# Reshaping a minibinder for a BON domain-containing protein

The target is a BON domain-containing protein from Roseateles, possibly a single domain of it.

Target sequence: MTPPPALLIALLLAGGSDELVLNRFNDPFEAVSADIADCPEPRGPRITAAEARVQAHHRAERGTTCWLKGECSEPNAFRYDAAIAGALRAKLNGTAALHPSSLWLTVQGRVVYLEGCVGHAEQATELEARARGLPEVQQALALVRVGQGGVVPYRRMN

Starting binder sequence: QLPFLEGLTFREAFERLFNAQRDFFVDPEQPREIRRYLARLFRRYLRRFLGGDVDADDDFFAEILQ

All structures and binding effects here come from computation, not measurement.

## 1. p.Phe4Glu, p.Ala20Trp and p.Phe42Leu

In the starting binder, our first incumbent, loop residue Phe4 rests on target Trp67 and Leu68. Ala20 in helix 1 touches target Pro75 and makes a backbone hydrogen bond to Asn76, while Phe42 in helix 2 meets target Leu68.

The variant is predicted to associate far less readily than the incumbent. It cannot be placed reliably on the target. A charge beside hydrophobic residues or an oversized tryptophan could be responsible, but their effects cannot be separated.

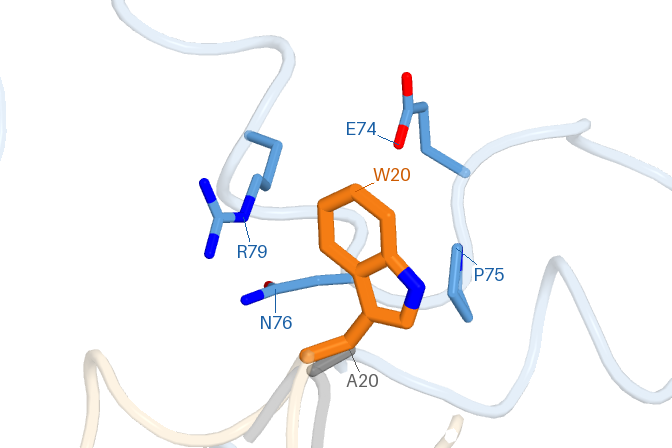
p.Ala20Trp, with the old side chain gray, the new one orange, and target Glu74, Pro75, Asn76 and Arg79 blue. In every panel, a dashed line is a polar contact in that particular model; some don't hold up in repeat predictions, and the text doesn't count them.

## 2. p.Phe4Val

Binder Phe4, lying against target Trp67 and Leu68, becomes a smaller, branched hydrophobic residue.

The predicted strength of binding grows, and this variant becomes the incumbent. Valine keeps both partners, suggesting that a compact side chain fits this patch more comfortably than a ring.

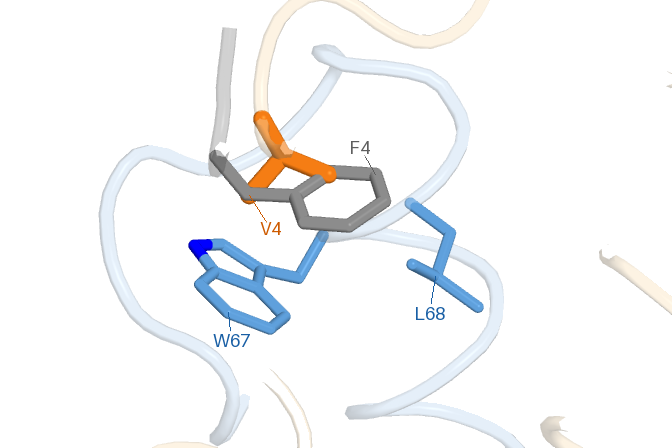
p.Phe4Val beside target Trp67 and Leu68.

## 3. p.Leu38Phe

Leu38, in binder helix 2, sits against target Ala60.

Its replacement with phenylalanine is predicted to be strongly affinity-reducing. No dependable bound arrangement emerges, perhaps because the rigid ring needs more room than this site offers.

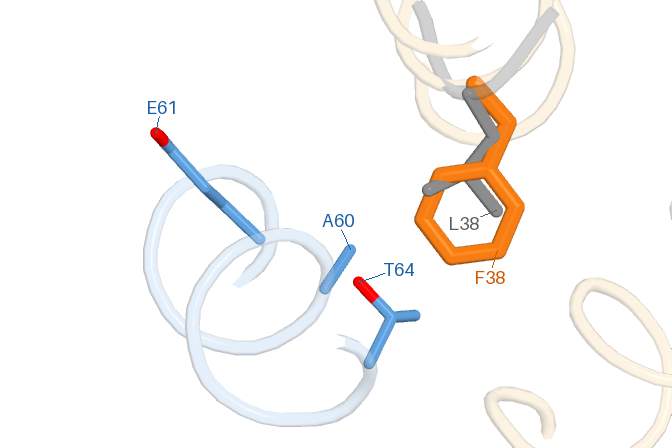
p.Leu38Phe near target Ala60, Glu61 and Thr64.

## 4. p.Ala13Val

Ala13, in binder helix 1, only grazes target Trp67.

With valine here, the binder is expected to associate far less readily. Val13 settles against Trp67 and binder Tyr37 gains target His57, but binder Asp27 loses its packing against target Arg53. Valine's branching suits helices poorly, which may outweigh the added contact.

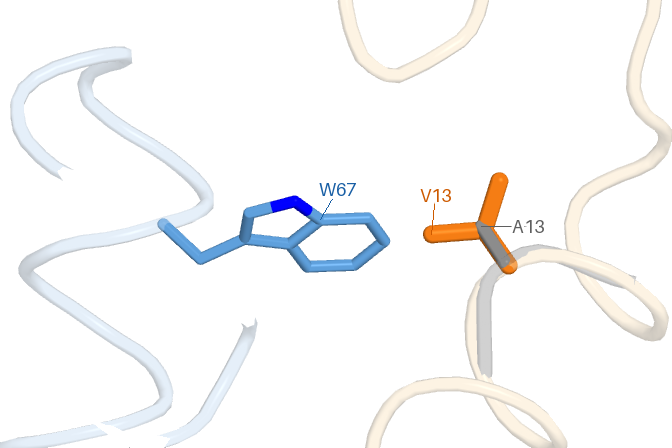
p.Ala13Val beside target Trp67.

## 5. p.Val26Leu

Binder loop residue Val26 nestles among target Phe25, Ala52 and Arg53.

With leucine, the computed strength of binding shrinks sharply. The binder's placement becomes uncertain. Both residues are hydrophobic, so leucine's length or shape is the likelier problem.

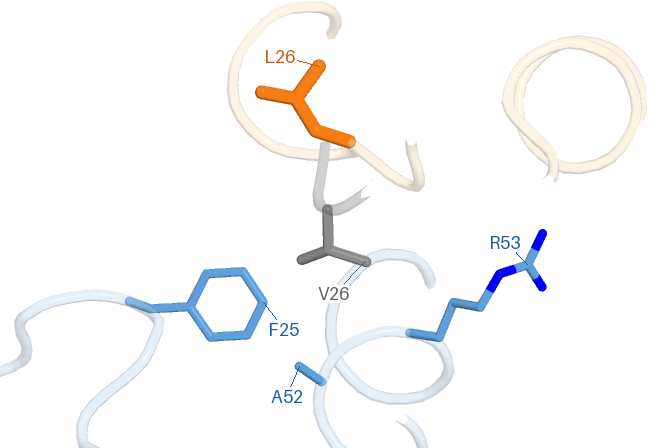
p.Val26Leu overlaid on the incumbent's pose, with target Phe25, Ala52 and Arg53.

## 6. p.Phe24Tyr

Phe24, in binder helix 1, occupies a pocket formed by target Phe25, Ala56, Arg59, Ala60, Asn76 and Phe78. Tyrosine adds a hydroxyl.

The prediction marks this replacement as affinity-reducing. Tyr24 hydrogen-bonds to Asn76 but loses Ala60, and binder Asp27 no longer rests on target Arg53. The new bond may not repay the cost of burying a polar group.

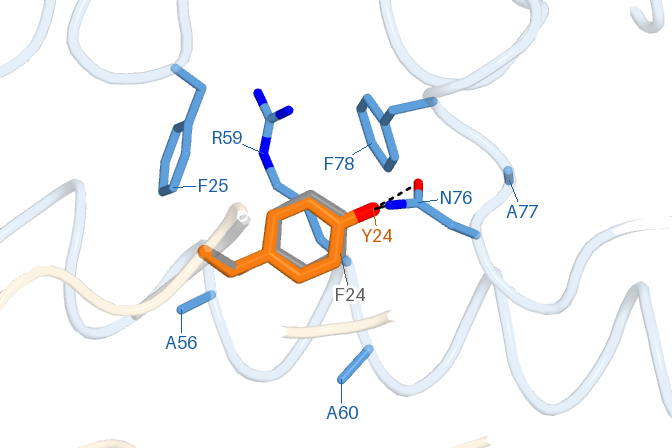
p.Phe24Tyr among target Phe25, Ala56, Arg59, Ala60, Asn76 and Phe78.

## 7. p.Ala13Lys

Binder Ala13, at the edge of target Trp67, takes a long, positively charged side chain.

The modelled variant associates far less readily than the incumbent and has no trustworthy pose. Together with the valine result, this suggests that position 13 needs to stay small.

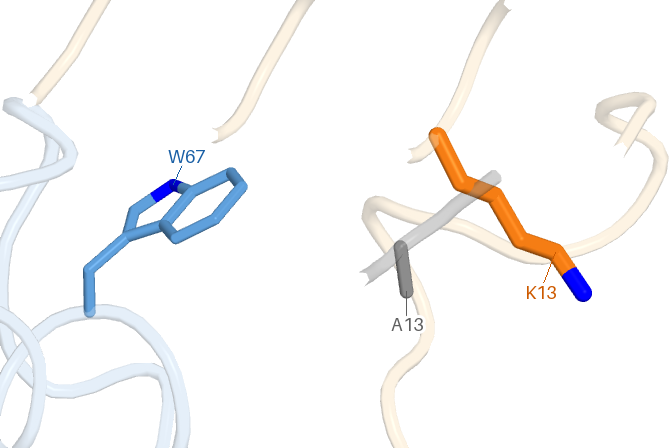
p.Ala13Lys near target Trp67.

## 8. p.Phe24Trp

Binder Phe24, in the pocket that includes target Phe25 and Phe78, receives a larger aromatic side chain.

Predicted binding strength falls steeply. Tryptophan keeps the same partners, but binder Val26 loses target Ala52, while binder Asp27 and Gln30 lose packing and a hydrogen bond, respectively, with target Arg53. The extra bulk probably displaces the neighboring loop.

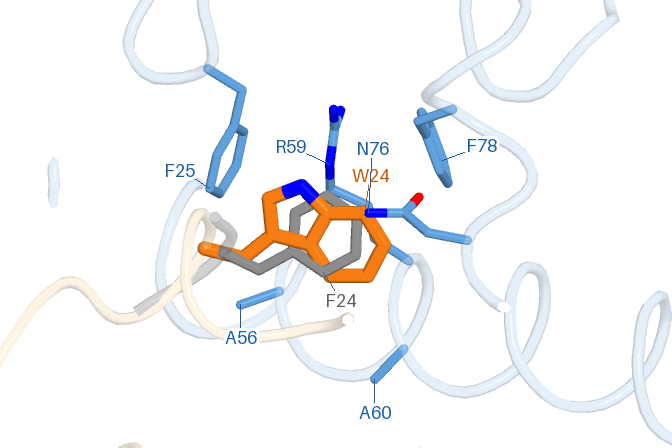
p.Phe24Trp among target Phe25, Ala56, Arg59, Ala60, Asn76 and Phe78.

## 9. p.Leu2Phe

Leu2, in the binder's opening loop, brushes target Leu68.

Phenylalanine here is computed to be affinity-reducing. It finds no lasting partner, and packing is lost between binder Asp27 and target Arg53, and between binder Ile34 and target His57. How the effect travels that far is unclear.

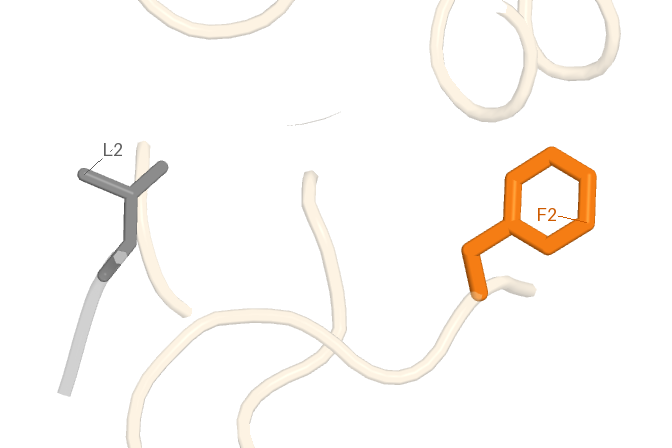
p.Leu2Phe, with the old binder overlaid on the new pose and no target residue close enough to draw.

## 10. p.Leu2Val

The same binder leucine, at the fringe of target Leu68, is shortened to valine.

This variant is predicted to associate about as readily as the incumbent, which stays. Val2 still skims Leu68, and binder Tyr45 gains target Lys69. So marginal a site apparently accepts either aliphatic residue, though it disfavors a ring.

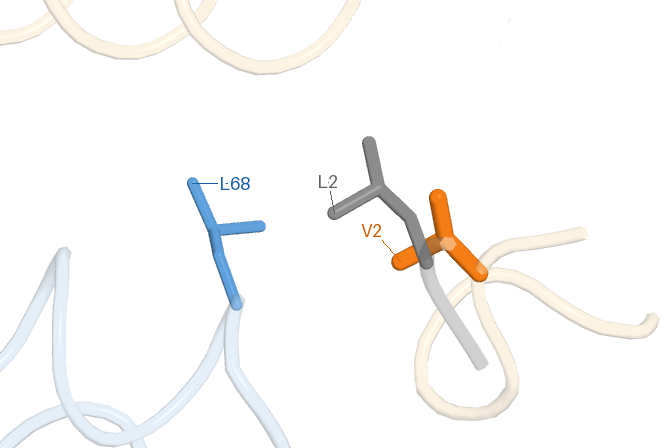
p.Leu2Val near target Leu68.

## 11. p.Arg16Met, p.Leu17Arg and p.Glu29Ala

In binder helix 1, Arg16 lies against target Trp67, and Leu17 against target Thr64 and Trp67. Binder loop residue Glu29 just reaches target Arg53.

The expected strength of binding shrinks greatly, and no convincing complex is modelled. Putting a charge in Leu17's place is a plausible cause, but either other replacement could contribute.

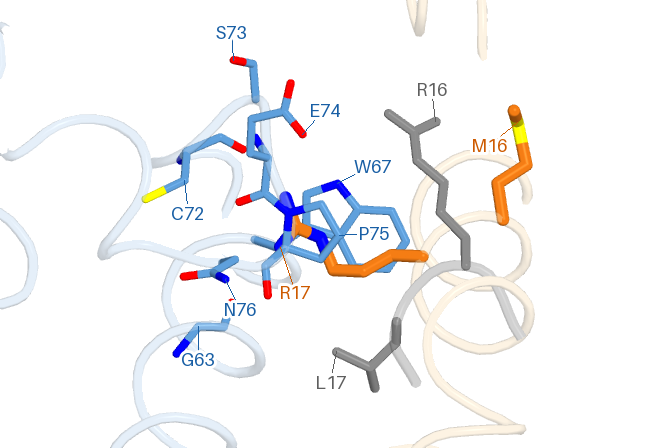
p.Leu17Arg and p.Arg16Met overlaid on the incumbent's pose, near target Gly63, Trp67 and Cys72 through Asn76.

## 12. p.Glu33Leu

Glu33, in binder helix 2, forms a salt bridge with target Arg53.

Leucine here is modelled as strongly affinity-reducing. It merely grazes target His57, and a separate salt bridge, from binder Asp23 to target Arg79, also disappears. The lost charge pairing probably explains the decline.

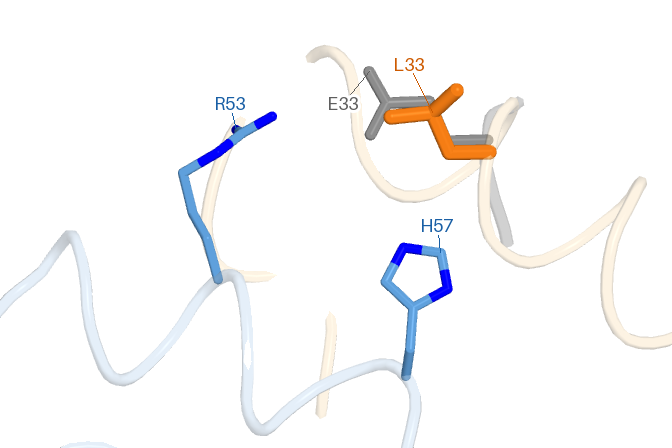
p.Glu33Leu with target Arg53 and His57.

## 13. p.Gln21Thr, p.Tyr37Asp and p.Tyr45His

Gln21, in binder helix 1, touches target Ala60 and hydrogen-bonds to the backbone of target Pro75. In binder helix 2, Tyr37 rests on and hydrogen-bonds to target Glu61, while Tyr45 meets target Leu68.

The variant is predicted to associate more readily and becomes the incumbent, carrying these replacements forward with p.Phe4Val.

The pose shifts. Thr21 keeps Ala60 but gives up the hydrogen bond, and Asp37 touches and hydrogen-bonds to target His57. His45 lies along target Glu61, Thr64, Thr65 and Leu68, hydrogen-bonding to Glu61 and Thr65. Binder Leu5 joins target Trp67 and Leu68, and binder Leu17 moves from Trp67 to Pro75. Binder Phe24 loses Ala60, and binder Asp23 its salt bridge to target Arg79. Shorter polar side chains may let the helices seat better, though no single replacement can be credited.

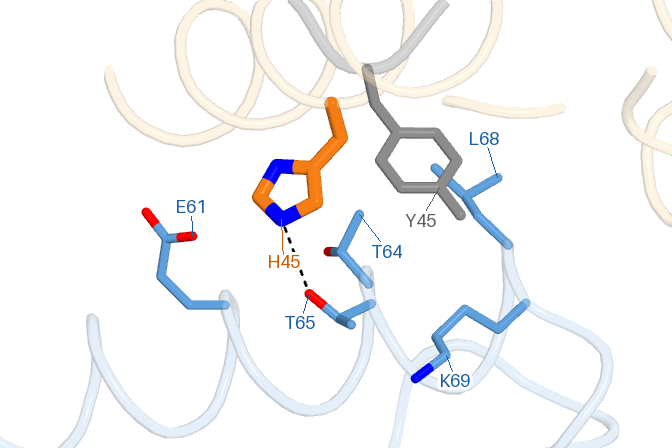
p.Tyr45His beside target Glu61, Thr64, Thr65, Leu68 and Lys69.

## 14. p.Phe10Pro, p.Gln30Leu and p.Ala62Asp

In the incumbent, Phe10 in helix 1, Gln30 in a loop and Ala62 in helix 3 all lack persistent contact with the target.

Computed binding strength drops sharply, leaving the bound arrangement unresolved. Contacts do not explain this, although proline can disrupt a helix and may disturb the binder's fold.

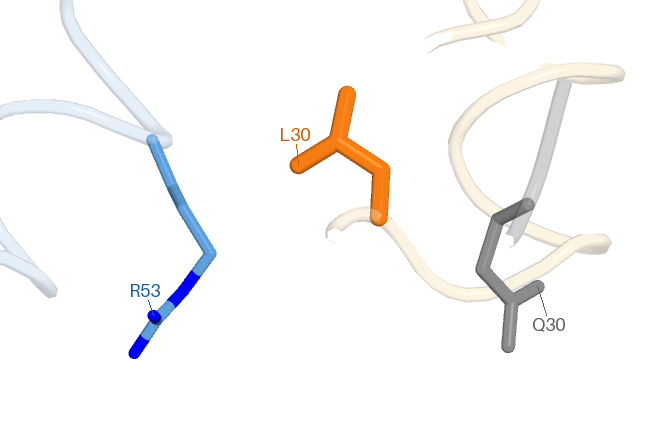
p.Gln30Leu overlaid on the incumbent's pose, near target Arg53.

## 15. p.Phe24Glu

Binder Phe24 now lies against target Phe25, Ala56 and Arg59.

Glutamate here is predicted to be strongly affinity-reducing. It forms a salt bridge with Arg59 and a hydrogen bond to target Asn76, but leaves Phe25 and Ala56. The pose shifts, taking binder Leu5 off target Trp67 and Leu68. As with tyrosine, polar bonds seem a poor substitute for a snug hydrophobic fit.

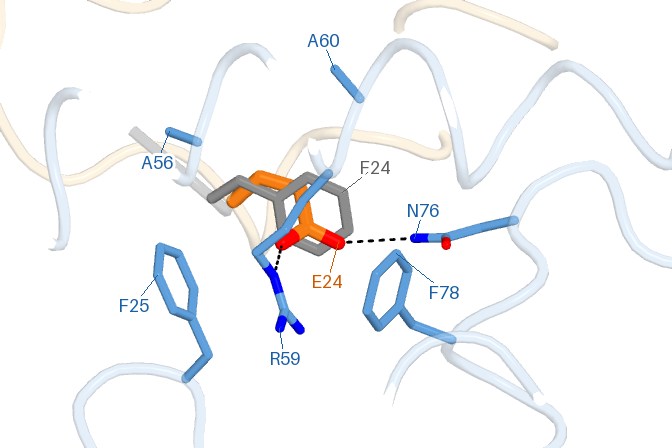
p.Phe24Glu among target Phe25, Ala56, Arg59, Ala60, Asn76 and Phe78.

## 16. p.Arg22Ala

Arg22, in binder helix 1, has no regular partner on the target.

The alanine variant is expected to associate far less readily. Ala22 likewise has no partner, yet contacts change elsewhere: binder Leu17 trades target Pro75 for Trp67, binder Phe24 gains target Asn76 and Phe78, and binder Leu41 and His45 leave target Thr64. Arginine may support the binder's geometry indirectly.

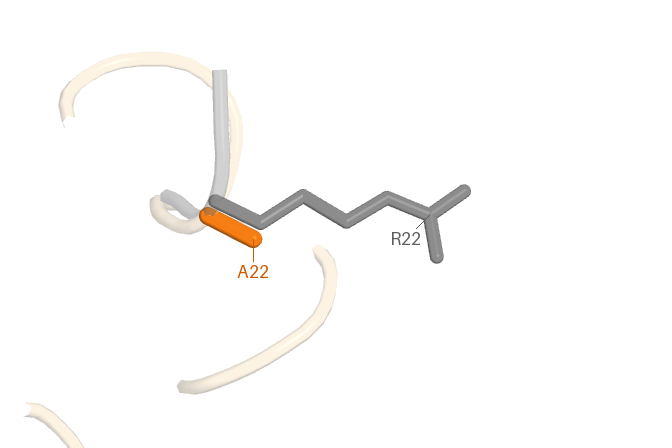
p.Arg22Ala, with no target residue close enough to draw.

## 17. p.Phe10Pro, p.Phe24Glu and p.Gln30Leu

Of these binder residues, only Phe24 consistently touches the target, at Phe25, Ala56 and Arg59.

The predicted strength of binding shrinks. In a shifted pose, Glu24 touches target Ala56, Arg59 and Ala60 and forms a salt bridge with Arg59, while Leu30 meets target Arg53, Ala56 and His57. Binder Leu5 loses target Trp67 and Leu68, and binder Arg22 approaches the like-charged target Arg79. The setback is milder than with p.Phe24Glu alone, possibly through Leu30's packing, although Pro10's part is unknown and the same pair fares poorly in variant 14.

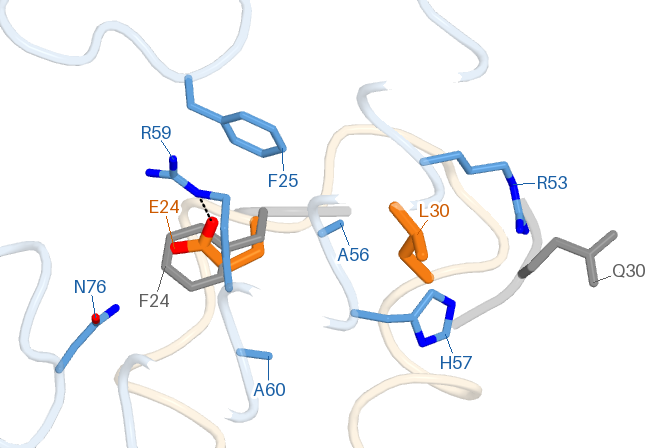
p.Phe24Glu and p.Gln30Leu with target Phe25, Arg53, Ala56, His57, Arg59, Ala60 and Asn76.

## What this target wants from a binder

The best design carries p.Phe4Val, p.Gln21Thr, p.Tyr37Asp and p.Tyr45His, and is predicted to bind far better than the start, with a confidently modelled interface.

Final binder sequence: QLPVLEGLTFREAFERLFNATRDFFVDPEQPREIRRDLARLFRRHLRRFLGGDVDADDDFFAEILQ

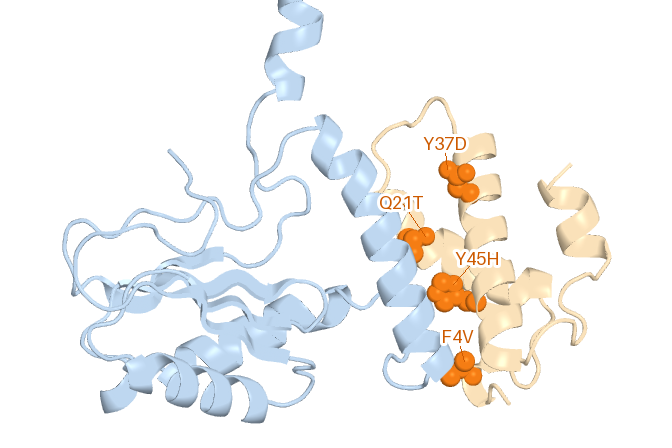
The final complex, with the target pale blue, the binder pale orange and the replaced side chains as orange spheres.

The predictions favor aliphatic side chains, binder Val4 and Leu5, against target Trp67 and Leu68. At binder position 24 they prefer phenylalanine to tyrosine, tryptophan or glutamate for the pocket of target Phe25, Ala56 and Arg59. Nearby, binder Leu17 and Ala20 cover target Pro75, and the binder's own Phe25 meets target Ala56 and His57.

Along the target helix, they favor the compact polar set of binder Thr21, Asp37 and His45, tested only together. These work alongside binder Leu41, which supplies hydrophobic packing, and Arg44, which forms a salt bridge with target Glu61.

The predictions argue against extra bulk at binder positions 2, 13, 26 and 38, and against stripping the charged side chains from Arg22 or Glu33, though all but position 22 are tested only in the earlier pose. They also caution against pursuing a new hydrogen bond or salt bridge at position 24 at the expense of its hydrophobic fit.